Target, the leucine-responsive regulatory protein from Pseudomonas (possibly one domain of it): MSETPCWRRLKRLEENGFISRYEAVLNKEALGYGIKAFVQLSVDAHTVEATRELEEKIKSHSGVFSFHNVTGDCDFIIQLICKNIDDYSFFIDKTLRDIPSIRKIKTFISLREITQNNHLNI

Starting binder, a nanobody: QVQLVESGGGLVQPGGSLRLSCAASGFTLSYYSMNWYRQVPGQGLEWVTSIYTGGSTEYADSVKGRFTVSRDNPKSTVSLQMNSLKPEDTGVYYCMALLIGLTTELHWGQGTQVTVSS

Backbone model:
Amino acid sequence: MSETPCWRRLKRLEENGFISRYEAVLNKEALGYGIKAFVQLSVDAHTVEATRELEEKIKSHSGVFSFHNVTGDCDFIIQLICKNIDDYSFFIDKTLRDIPSIRKIKTFISLREITQNNHLNI
Amino acid sequence: QVQLVESGGGLVQPGGSLRLSCAASGFTLSYYSMNWYRQVPGQGLEWVTSIYTGGSTEYADSVKGRFTVSRDNPKSTVSLQMNSLKPEDTGVYYCMALLIGLTTELHWGQGTQVTVSS
Repeated sequence: MSETPCWRRLKRLEENGFISRYEAVLNKEALGYGIKAFVQLSVDAHTVEATRELEEKIKSHSGVFSFHNVTGDCDFIIQLICKNIDDYSFFIDKTLRDIPSIRKIKTFISLREITQNNHLNI
Repeated sequence: QVQLVESGGGLVQPGGSLRLSCAASGFTLSYYSMNWYRQVPGQGLEWVTSIYTGGSTEYADSVKGRFTVSRDNPKSTVSLQMNSLKPEDTGVYYCMALLIGLTTELHWGQGTQVTVSS
């Protein structure tokens, strides 16, 4: 039984020179690049202290690139950078141990970043 | 229709033992990591133990060596053997099923009361 995930198999093909280029429909993060994920959290935290503790625990994780309290159907959105799916799973597992008030998690994986602007030029 | 039902709680003397059970229905247990949490009086929920799909386990420091978690996937049950019980172990014990994915599934049981008192 192979323990090698798809991303590592593709990376080996890159390193051997069999793949010279990828099109936008391929998941380049699986080839040894990181994963960028947008993680939505819904929480059941009823006090200012519980909310502050939750925020401190999440923002201390090195993979958290941005972290927002939002309006709408969830309470927070995290932009998370992970090495692979196992790293993502570890983040979720650890977060749930540390913050049992989390009721719901929904994640979107970035497949292709179309535009990146660091500031507005008007 | 996803359900987790804990049982086996009760009153026990310090140093005694209890075995909790978590019966699952409405999903395939083998795909989920299974977790025990407890609500200790005057405190929030705290993690007790996890058992993963491959059978590996982890325990909170406060229960290591005294508690043993196990799973029986064909019977859709998870068990928590609690030995050498202390008054500090008193609380409501909850079973939680976790499947990490794009939509992470979190399913909680209703809880079972454990009271350790002379």

The site on the target spans a helical face (Tyr88, Ser89, Ile92, Asp93, Leu96, Arg97), a loop (Pro100, Ile102) and a strand (Arg103 to Thr107, and Ile109). The nanobody's CDR3 runs along the strand and reaches the helix, while CDR2 and framework residues meet the helix and loop. Numbering is sequential along each chain, not by an antibody scheme.

All structures and binding effects here are computed, and none has been measured. Every substitution is in the binder. Each variant is made from and compared with the reference, the best design so far, which at first is the starting nanobody.

Problem. Is Leu102 to His, in CDR3, predicted to compromise binding?

Solution. Yes, it is. Leu102 pairs its backbone with target Thr107 and packs against Thr107 and Ile109. His keeps the pairing and adds a hydrogen bond to the Thr107 backbone, but lies against target Lys106 and Phe108 instead. Binder Ile100 also loses touch with target Asp93, and binder Gly101 loses its hydrogen bond to target Tyr88. The new polar contact apparently cannot repay these losses.

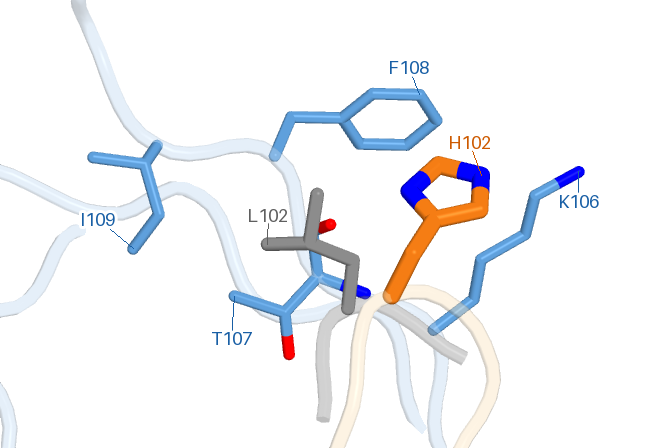
Leu102 to His, with the old side chain gray, the new one orange, and target Lys106, Thr107, Phe108 and Ile109 blue. Here and below, any dashes link polar atoms that lie close in one sampled model; some don't hold up in repeat predictions, and the text doesn't count them.

Problem. Should Thr104 to Ile, in CDR3, be considered a downgrade from the reference?

Solution. Yes, a large predicted downgrade. Thr104 rests on target Ile105 and hydrogen-bonds with it, backbone to backbone. The variant has no reliable pose, so its contacts are unknown. Ile is bulkier and lacks the hydroxyl, and either difference could upset the pairing.

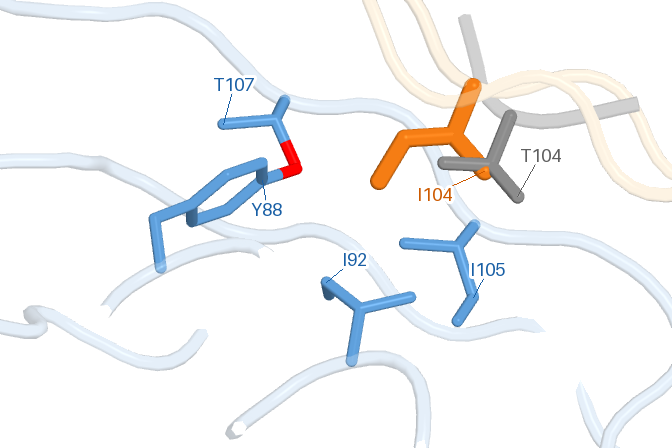
Thr104 to Ile, with target Tyr88, Ile92, Ile105 and Thr107.

Problem. What is the expected effect of Leu98 to Asn, in CDR3?

Solution. It is expected to diminish binding greatly, and the complex cannot be modelled with confidence. Leu98 makes a hydrophobic contact with target Leu96. A shorter, polar amide is probably a poor partner for that hydrocarbon surface.

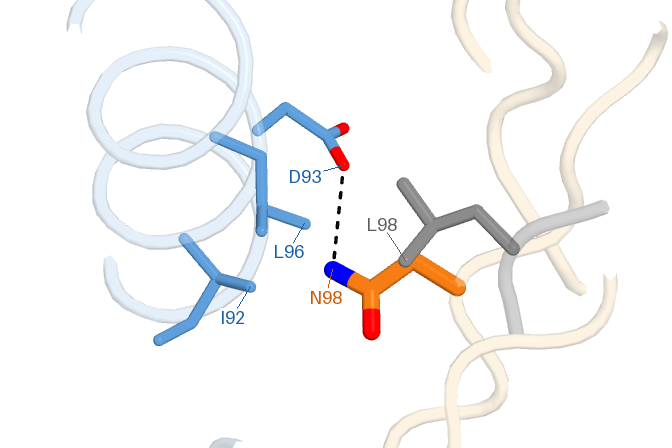
Leu98 to Asn, with target Ile92, Asp93 and Leu96.

Problem. Is the predicted effect of Tyr52 to Ile with Ile100 to Ser positive, negative or null?

Solution. Strongly negative, with no trustworthy pose. Tyr52, in CDR2, hydrogen-bonds to target Asp93 and Arg97, which an Ile side chain cannot do. Ile100, in CDR3, covers target Tyr88, Ser89, Ile92 and Asp93, and little Ser would likely leave a gap. Either loss could be responsible.

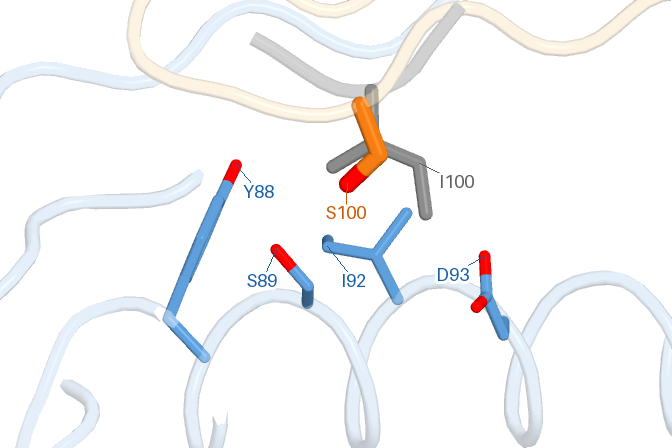
Ile100 to Ser, with target Tyr88, Ser89, Ile92 and Asp93.

Problem. Does Tyr52 to Arg with Leu102 to His favour or disfavour binding?

Solution. The pair is predicted to disfavour it heavily, and the binder's placement becomes uncertain. Arg might pair with target Asp93, but would also bring positive charge near target Arg97. Since His102 alone costs less, replacing Tyr52 probably adds to the damage.

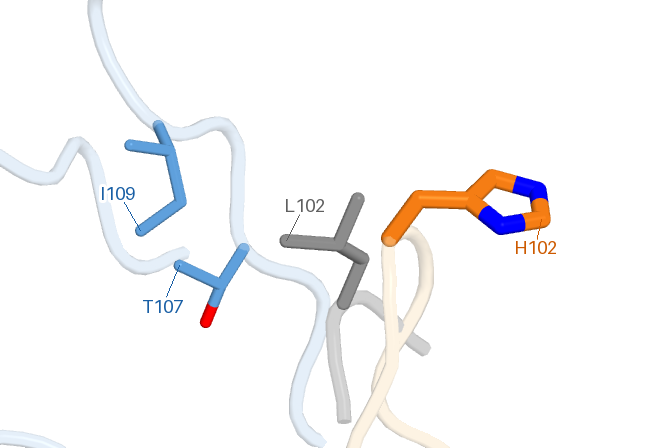
Leu102 to His, with target Thr107 and Ile109.

Problem. Does Ile100 to Asp with Leu102 to Gly compromise predicted binding?

Solution. Yes, severely, and no dependable pose emerges. Asp would put a negative charge on a largely hydrophobic patch beside target Asp93. Gly removes the side chain that covers target Thr107 and Ile109 and may loosen the loop. Their separate costs are unknown.

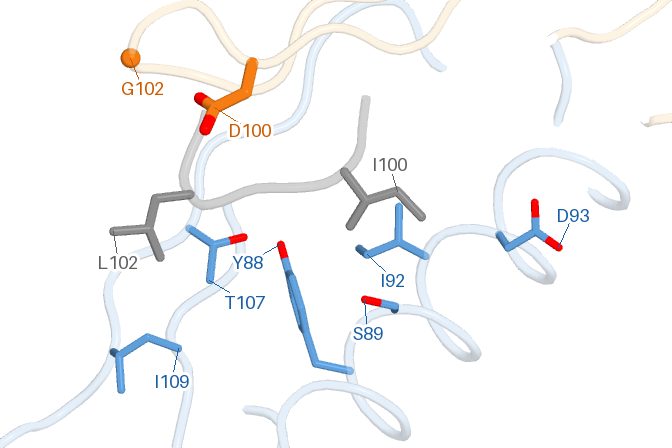
Ile100 to Asp and Leu102 to Gly, laid onto the reference pose, with target Tyr88, Ser89, Ile92, Asp93, Thr107 and Ile109.

Problem. Is Thr103 to Gln with Leu106 to Phe, both in CDR3, a downgrade?

Solution. No, it is a predicted upgrade and becomes the reference. Gln103, like Thr before it, only grazes target Ile105 and Lys106. Leu106 touches target Leu96 and Arg103, and the larger Phe ring extends that contact to target Ile102, Lys104 and Ile105. Broader hydrophobic coverage is a plausible explanation, although neither substitution is tested alone.

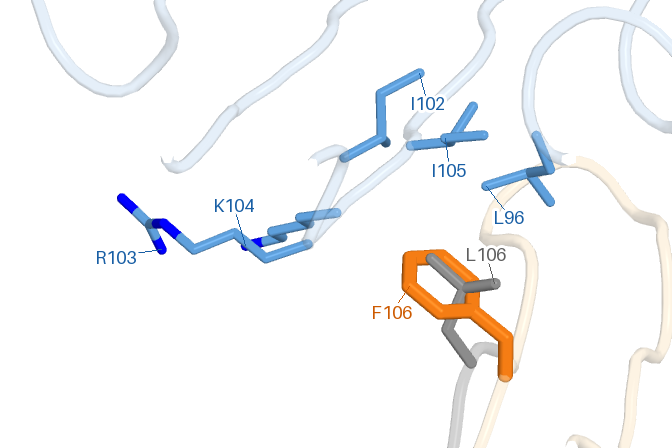
Leu106 to Phe, with target Leu96, Ile102, Arg103, Lys104 and Ile105.

Problem. What effect is expected from Thr104 to Ser with Phe106 to His?

Solution. Much weaker binding is expected, without a credible pose. Ser keeps the hydroxyl of Thr but drops a methyl group next to target Ile105. His puts a more polar ring where Phe meets target Leu96, Ile102 and Ile105. Both may thin the hydrophobic contact along the strand.

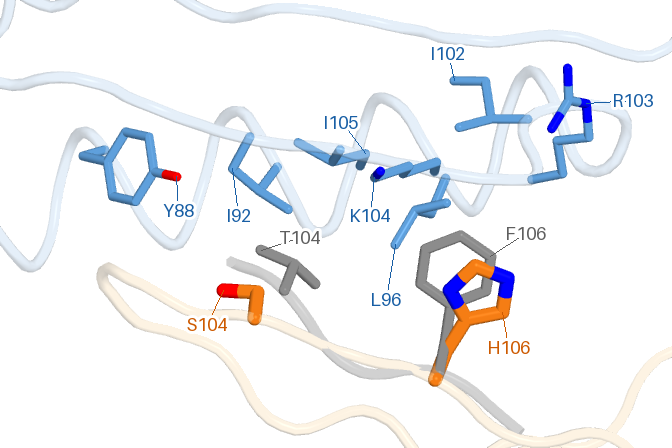
Thr104 to Ser and Phe106 to His, laid onto the reference pose, with target Tyr88, Ile92, Leu96 and Ile102 through Ile105.

Problem. Is the effect of Phe106 to Ile on modelled affinity positive, negative or null?

Solution. Positive, and this variant, which keeps Gln103, becomes the reference. Ile retains target Leu96 and Ile105 while giving up target Ile102, Arg103 and Lys104, so breadth of contact does not explain the gain. Ile may fit those aliphatic partners more snugly, and its beta-branched side chain generally suits an extended backbone.

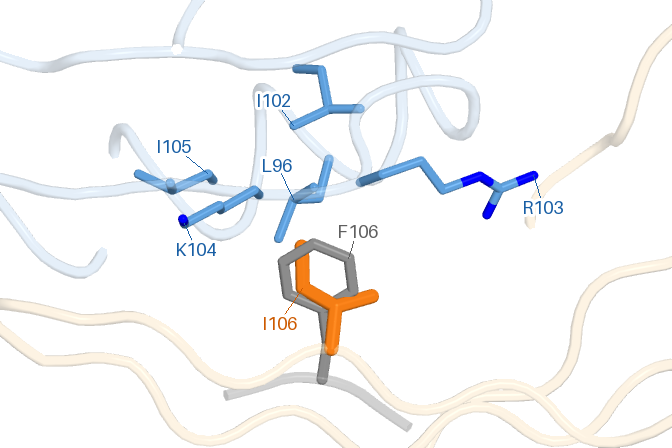
Phe106 to Ile, with target Leu96, Ile102, Arg103, Lys104 and Ile105.

Problem. With Gln103 and Ile106 in place, does Leu102 to His favour or disfavour binding?

Solution. It again disfavours binding in the prediction. His trades packing on target Thr107 and Ile109 for Lys106 and Phe108, plus an extra hydrogen bond to the Thr107 backbone. Once more, the binder's Ile100 and Gly101 lose contacts with the target helix, suggesting that position 102 helps seat its neighbours.

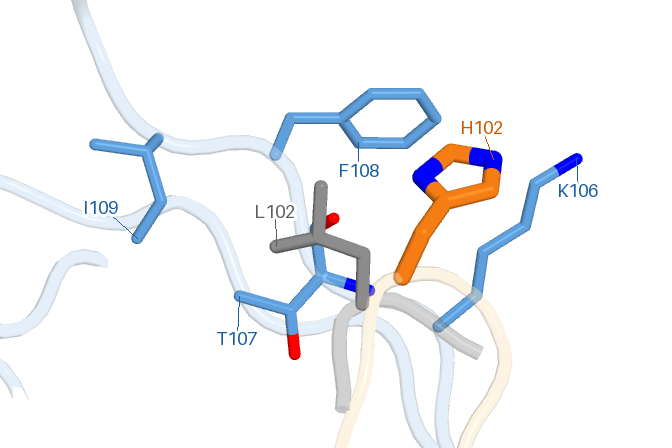
Leu102 to His, with target Lys106, Thr107, Phe108 and Ile109.

Problem. Is Gln103 to Val with Ile106 to Leu expected to compromise binding?

Solution. Yes, it falls below the reference. In the reference, Gln103 lies against target Lys106, and Val does likewise. Leu106 keeps target Leu96 but exchanges Ile105 for Arg103, while the binder's framework Trp108 loses contact with target Pro100. The contacts point toward position 106, though this pair alone cannot establish that.

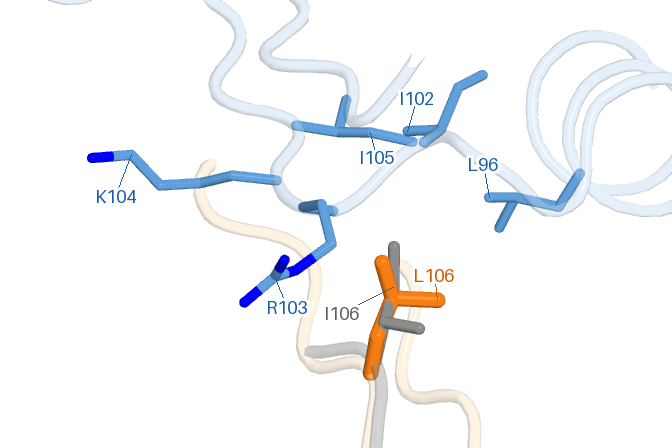
Ile106 to Leu, with target Leu96, Ile102, Arg103, Lys104 and Ile105.

Problem. Should Ser50 to Asn with Ile100 to His count as a downgrade?

Solution. Yes, a steep one as computed, with no convincing pose. Ser50, in CDR2, only brushes target Arg97, and Asn adds bulk there. His replaces the branched hydrocarbon on target Tyr88 and Ile92 with a flat, polar ring. A poor fit at position 100 is plausible, but Asn50 may contribute.

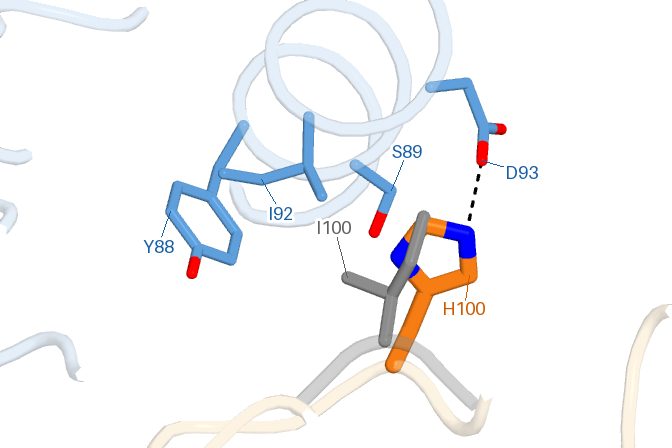
Ile100 to His, with target Tyr88, Ser89, Ile92 and Asp93.

Problem. What is the expected effect of Thr104 to Val?

Solution. It is expected to diminish binding. Val has nearly the shape of Thr, with a methyl in place of the hydroxyl. It preserves the backbone pairing and packing with target Ile105 and also reaches target Ile92, but binder Ile106 loses its own contact with Ile105. Together with the Ile104 result, this suggests that extra hydrophobicity here does not help and may displace a neighbour.

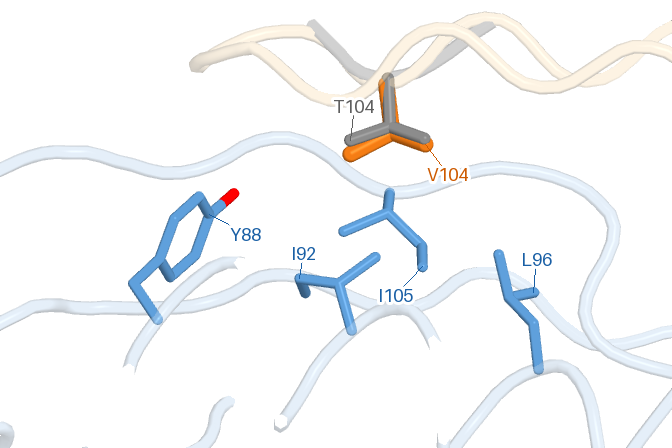
Thr104 to Val, with target Tyr88, Ile92, Leu96 and Ile105.

Problem. Is the predicted effect of Gly101 to Leu, in CDR3, positive, negative or null?

Solution. Markedly negative. The backbone of Gly101 hydrogen-bonds to target Tyr88, whereas Leu loses that bond and hardly reaches the residue. Binder Gln103 also comes away from target Lys106. Gly can adopt backbone angles that other residues resist, and the loop may need that freedom here.

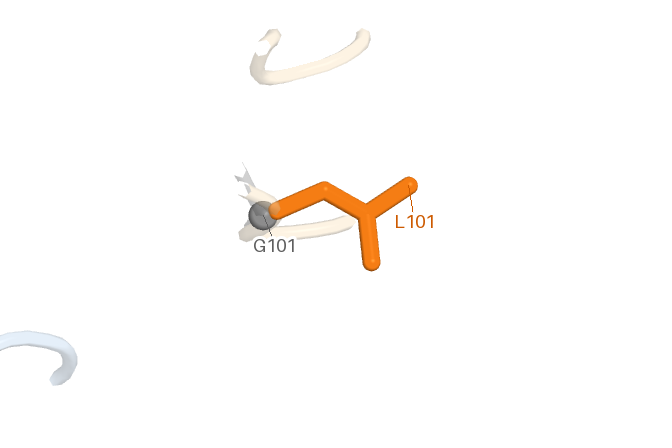
Gly101 to Leu, with no target residue close enough to be drawn.

Problem. Does Gln103 to Val, on its own, favour or disfavour binding?

Solution. It is predicted to do neither, so the reference keeps Gln. Both side chains lie against target Lys106, suggesting that the amide is dispensable. This also implicates Ile106 to Leu as the likely cause of the decline when those substitutions are combined.

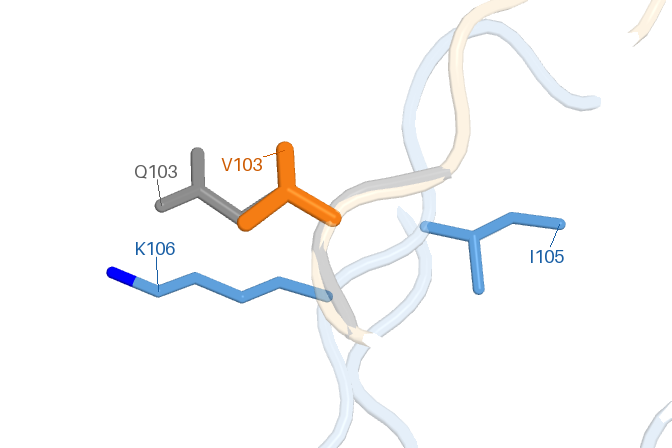
Gln103 to Val, with target Ile105 and Lys106.

Problem. Does Leu102 to His with Thr104 to Ile compromise modelled binding?

Solution. Yes, greatly, leaving the pose unresolved. These positions pair backbones with target Thr107 and Ile105, respectively, so both ends of that stretch are altered. Each substitution is unfavourable alone, and there is no sign that one rescues the other.

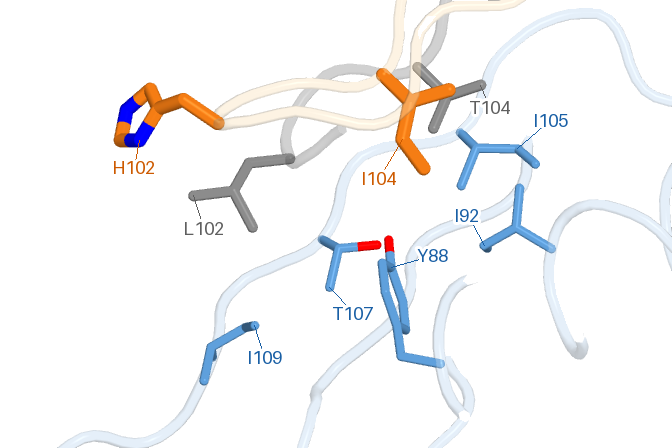
Leu102 to His and Thr104 to Ile, with target Tyr88, Ile92, Ile105, Thr107 and Ile109.

Problem. Is Leu102 to Ile with Thr104 to Arg a downgrade from the reference?

Solution. Yes, a major predicted downgrade, and no pose can be trusted. Ile stays hydrophobic but branches differently beside target Thr107 and Ile109. Arg brings a long, charged side chain to the nonpolar surroundings of target Ile105. Arg seems the likelier cause, but Ile102 is not tested separately.

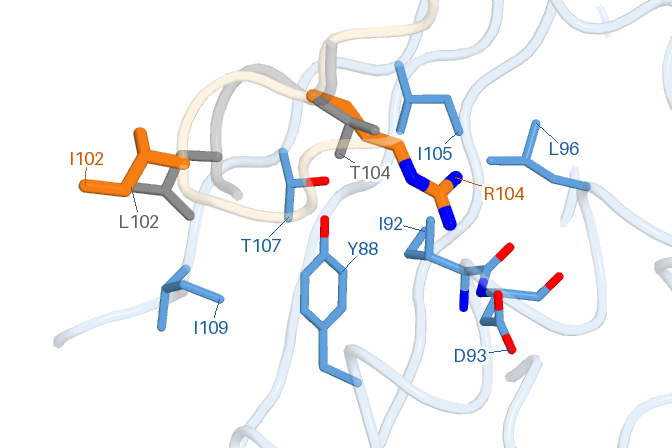
Leu102 to Ile and Thr104 to Arg, laid onto the reference pose, with target Tyr88, Ile92, Asp93, Leu96, Ile105, Thr107 and Ile109.

Problem. What effect is expected from Tyr52 to Trp with Leu102 to Thr?

Solution. Binding is expected to fall sharply, and the pose shifts. Trp still rests on target Asp93 but loses the hydrogen bonds Tyr makes to Asp93 and Arg97. Thr keeps the backbone bond to target Thr107 but no longer packs on Thr107 or Ile109. Binder Glu58 moves away from the like-charged Asp93, yet any relief seems outweighed by these losses.

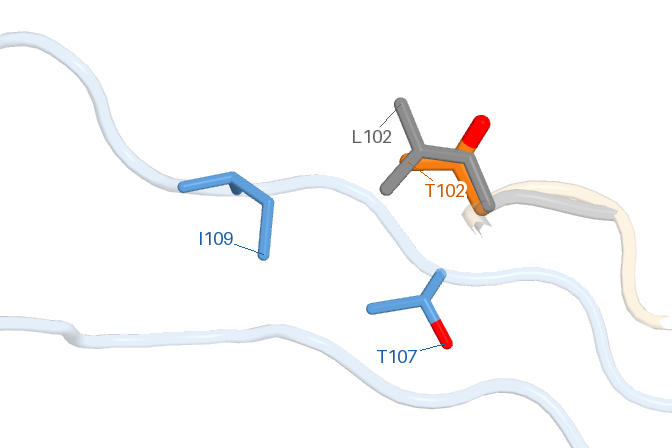
Leu102 to Thr, with target Thr107 and Ile109.

Problem. Is the computed effect of Ser50 to Glu with Glu58 to Gln, both in CDR2, positive, negative or null?

Solution. Strongly negative, with the placement in doubt. Glu58 forms a salt bridge with target Arg97 while sitting near target Asp93. Neutral Gln would remove the attraction along with the repulsion. Glu50 offers another acid near Arg97, but may be too large or badly placed to take over.

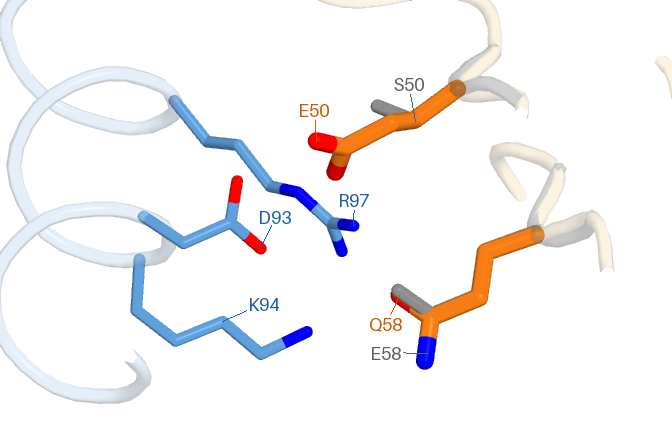
Ser50 to Glu and Glu58 to Gln, laid onto the reference pose, with target Asp93, Lys94 and Arg97.

The best design overall carries Thr103 to Gln and Leu106 to Ile. It is predicted to bind better than the starting nanobody, and its modelled interface is moderately confident.

Final binder: QVQLVESGGGLVQPGGSLRLSCAASGFTLSYYSMNWYRQVPGQGLEWVTSIYTGGSTEYADSVKGRFTVSRDNPKSTVSLQMNSLKPEDTGVYYCMALLIGLQTEIHWGQGTQVTVSS

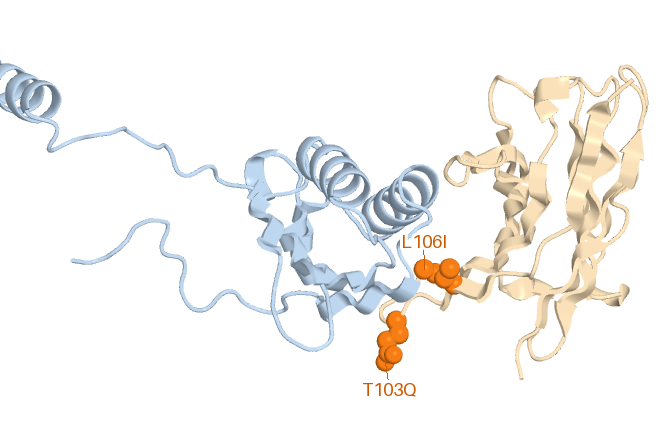
The final complex, with the target pale blue, the binder pale orange, and side chains that differ from the start as orange spheres.

Along this target's strand, the predictions favour a CDR3 that pairs backbones through Leu102 and Thr104, with Leu102 covering target Ile109. They prefer Ile to Phe or Leu at binder position 106, against target Leu96 and Ile105, while position 103 accepts Gln or Val about equally.

On the helix, they favour hydrophobic Leu98 and Ile100, Gly101 beside target Tyr88, Tyr52 hydrogen-bonding to target Asp93 and Arg97, and Glu58 pairing with Arg97. The evidence for Tyr52, Glu58 and Ile100 comes only from combined substitutions. Framework Tyr37, Leu45, Trp47 and Trp108 complete the modelled interface around target Leu96, Arg97 and Pro100, but are never varied.

The predictions argue against polar or charged replacements at the hydrophobic positions, Leu in place of Gly101, and Val or Ile in place of Thr104. They favour a close fit that preserves neighbouring contacts over simply touching more of the target.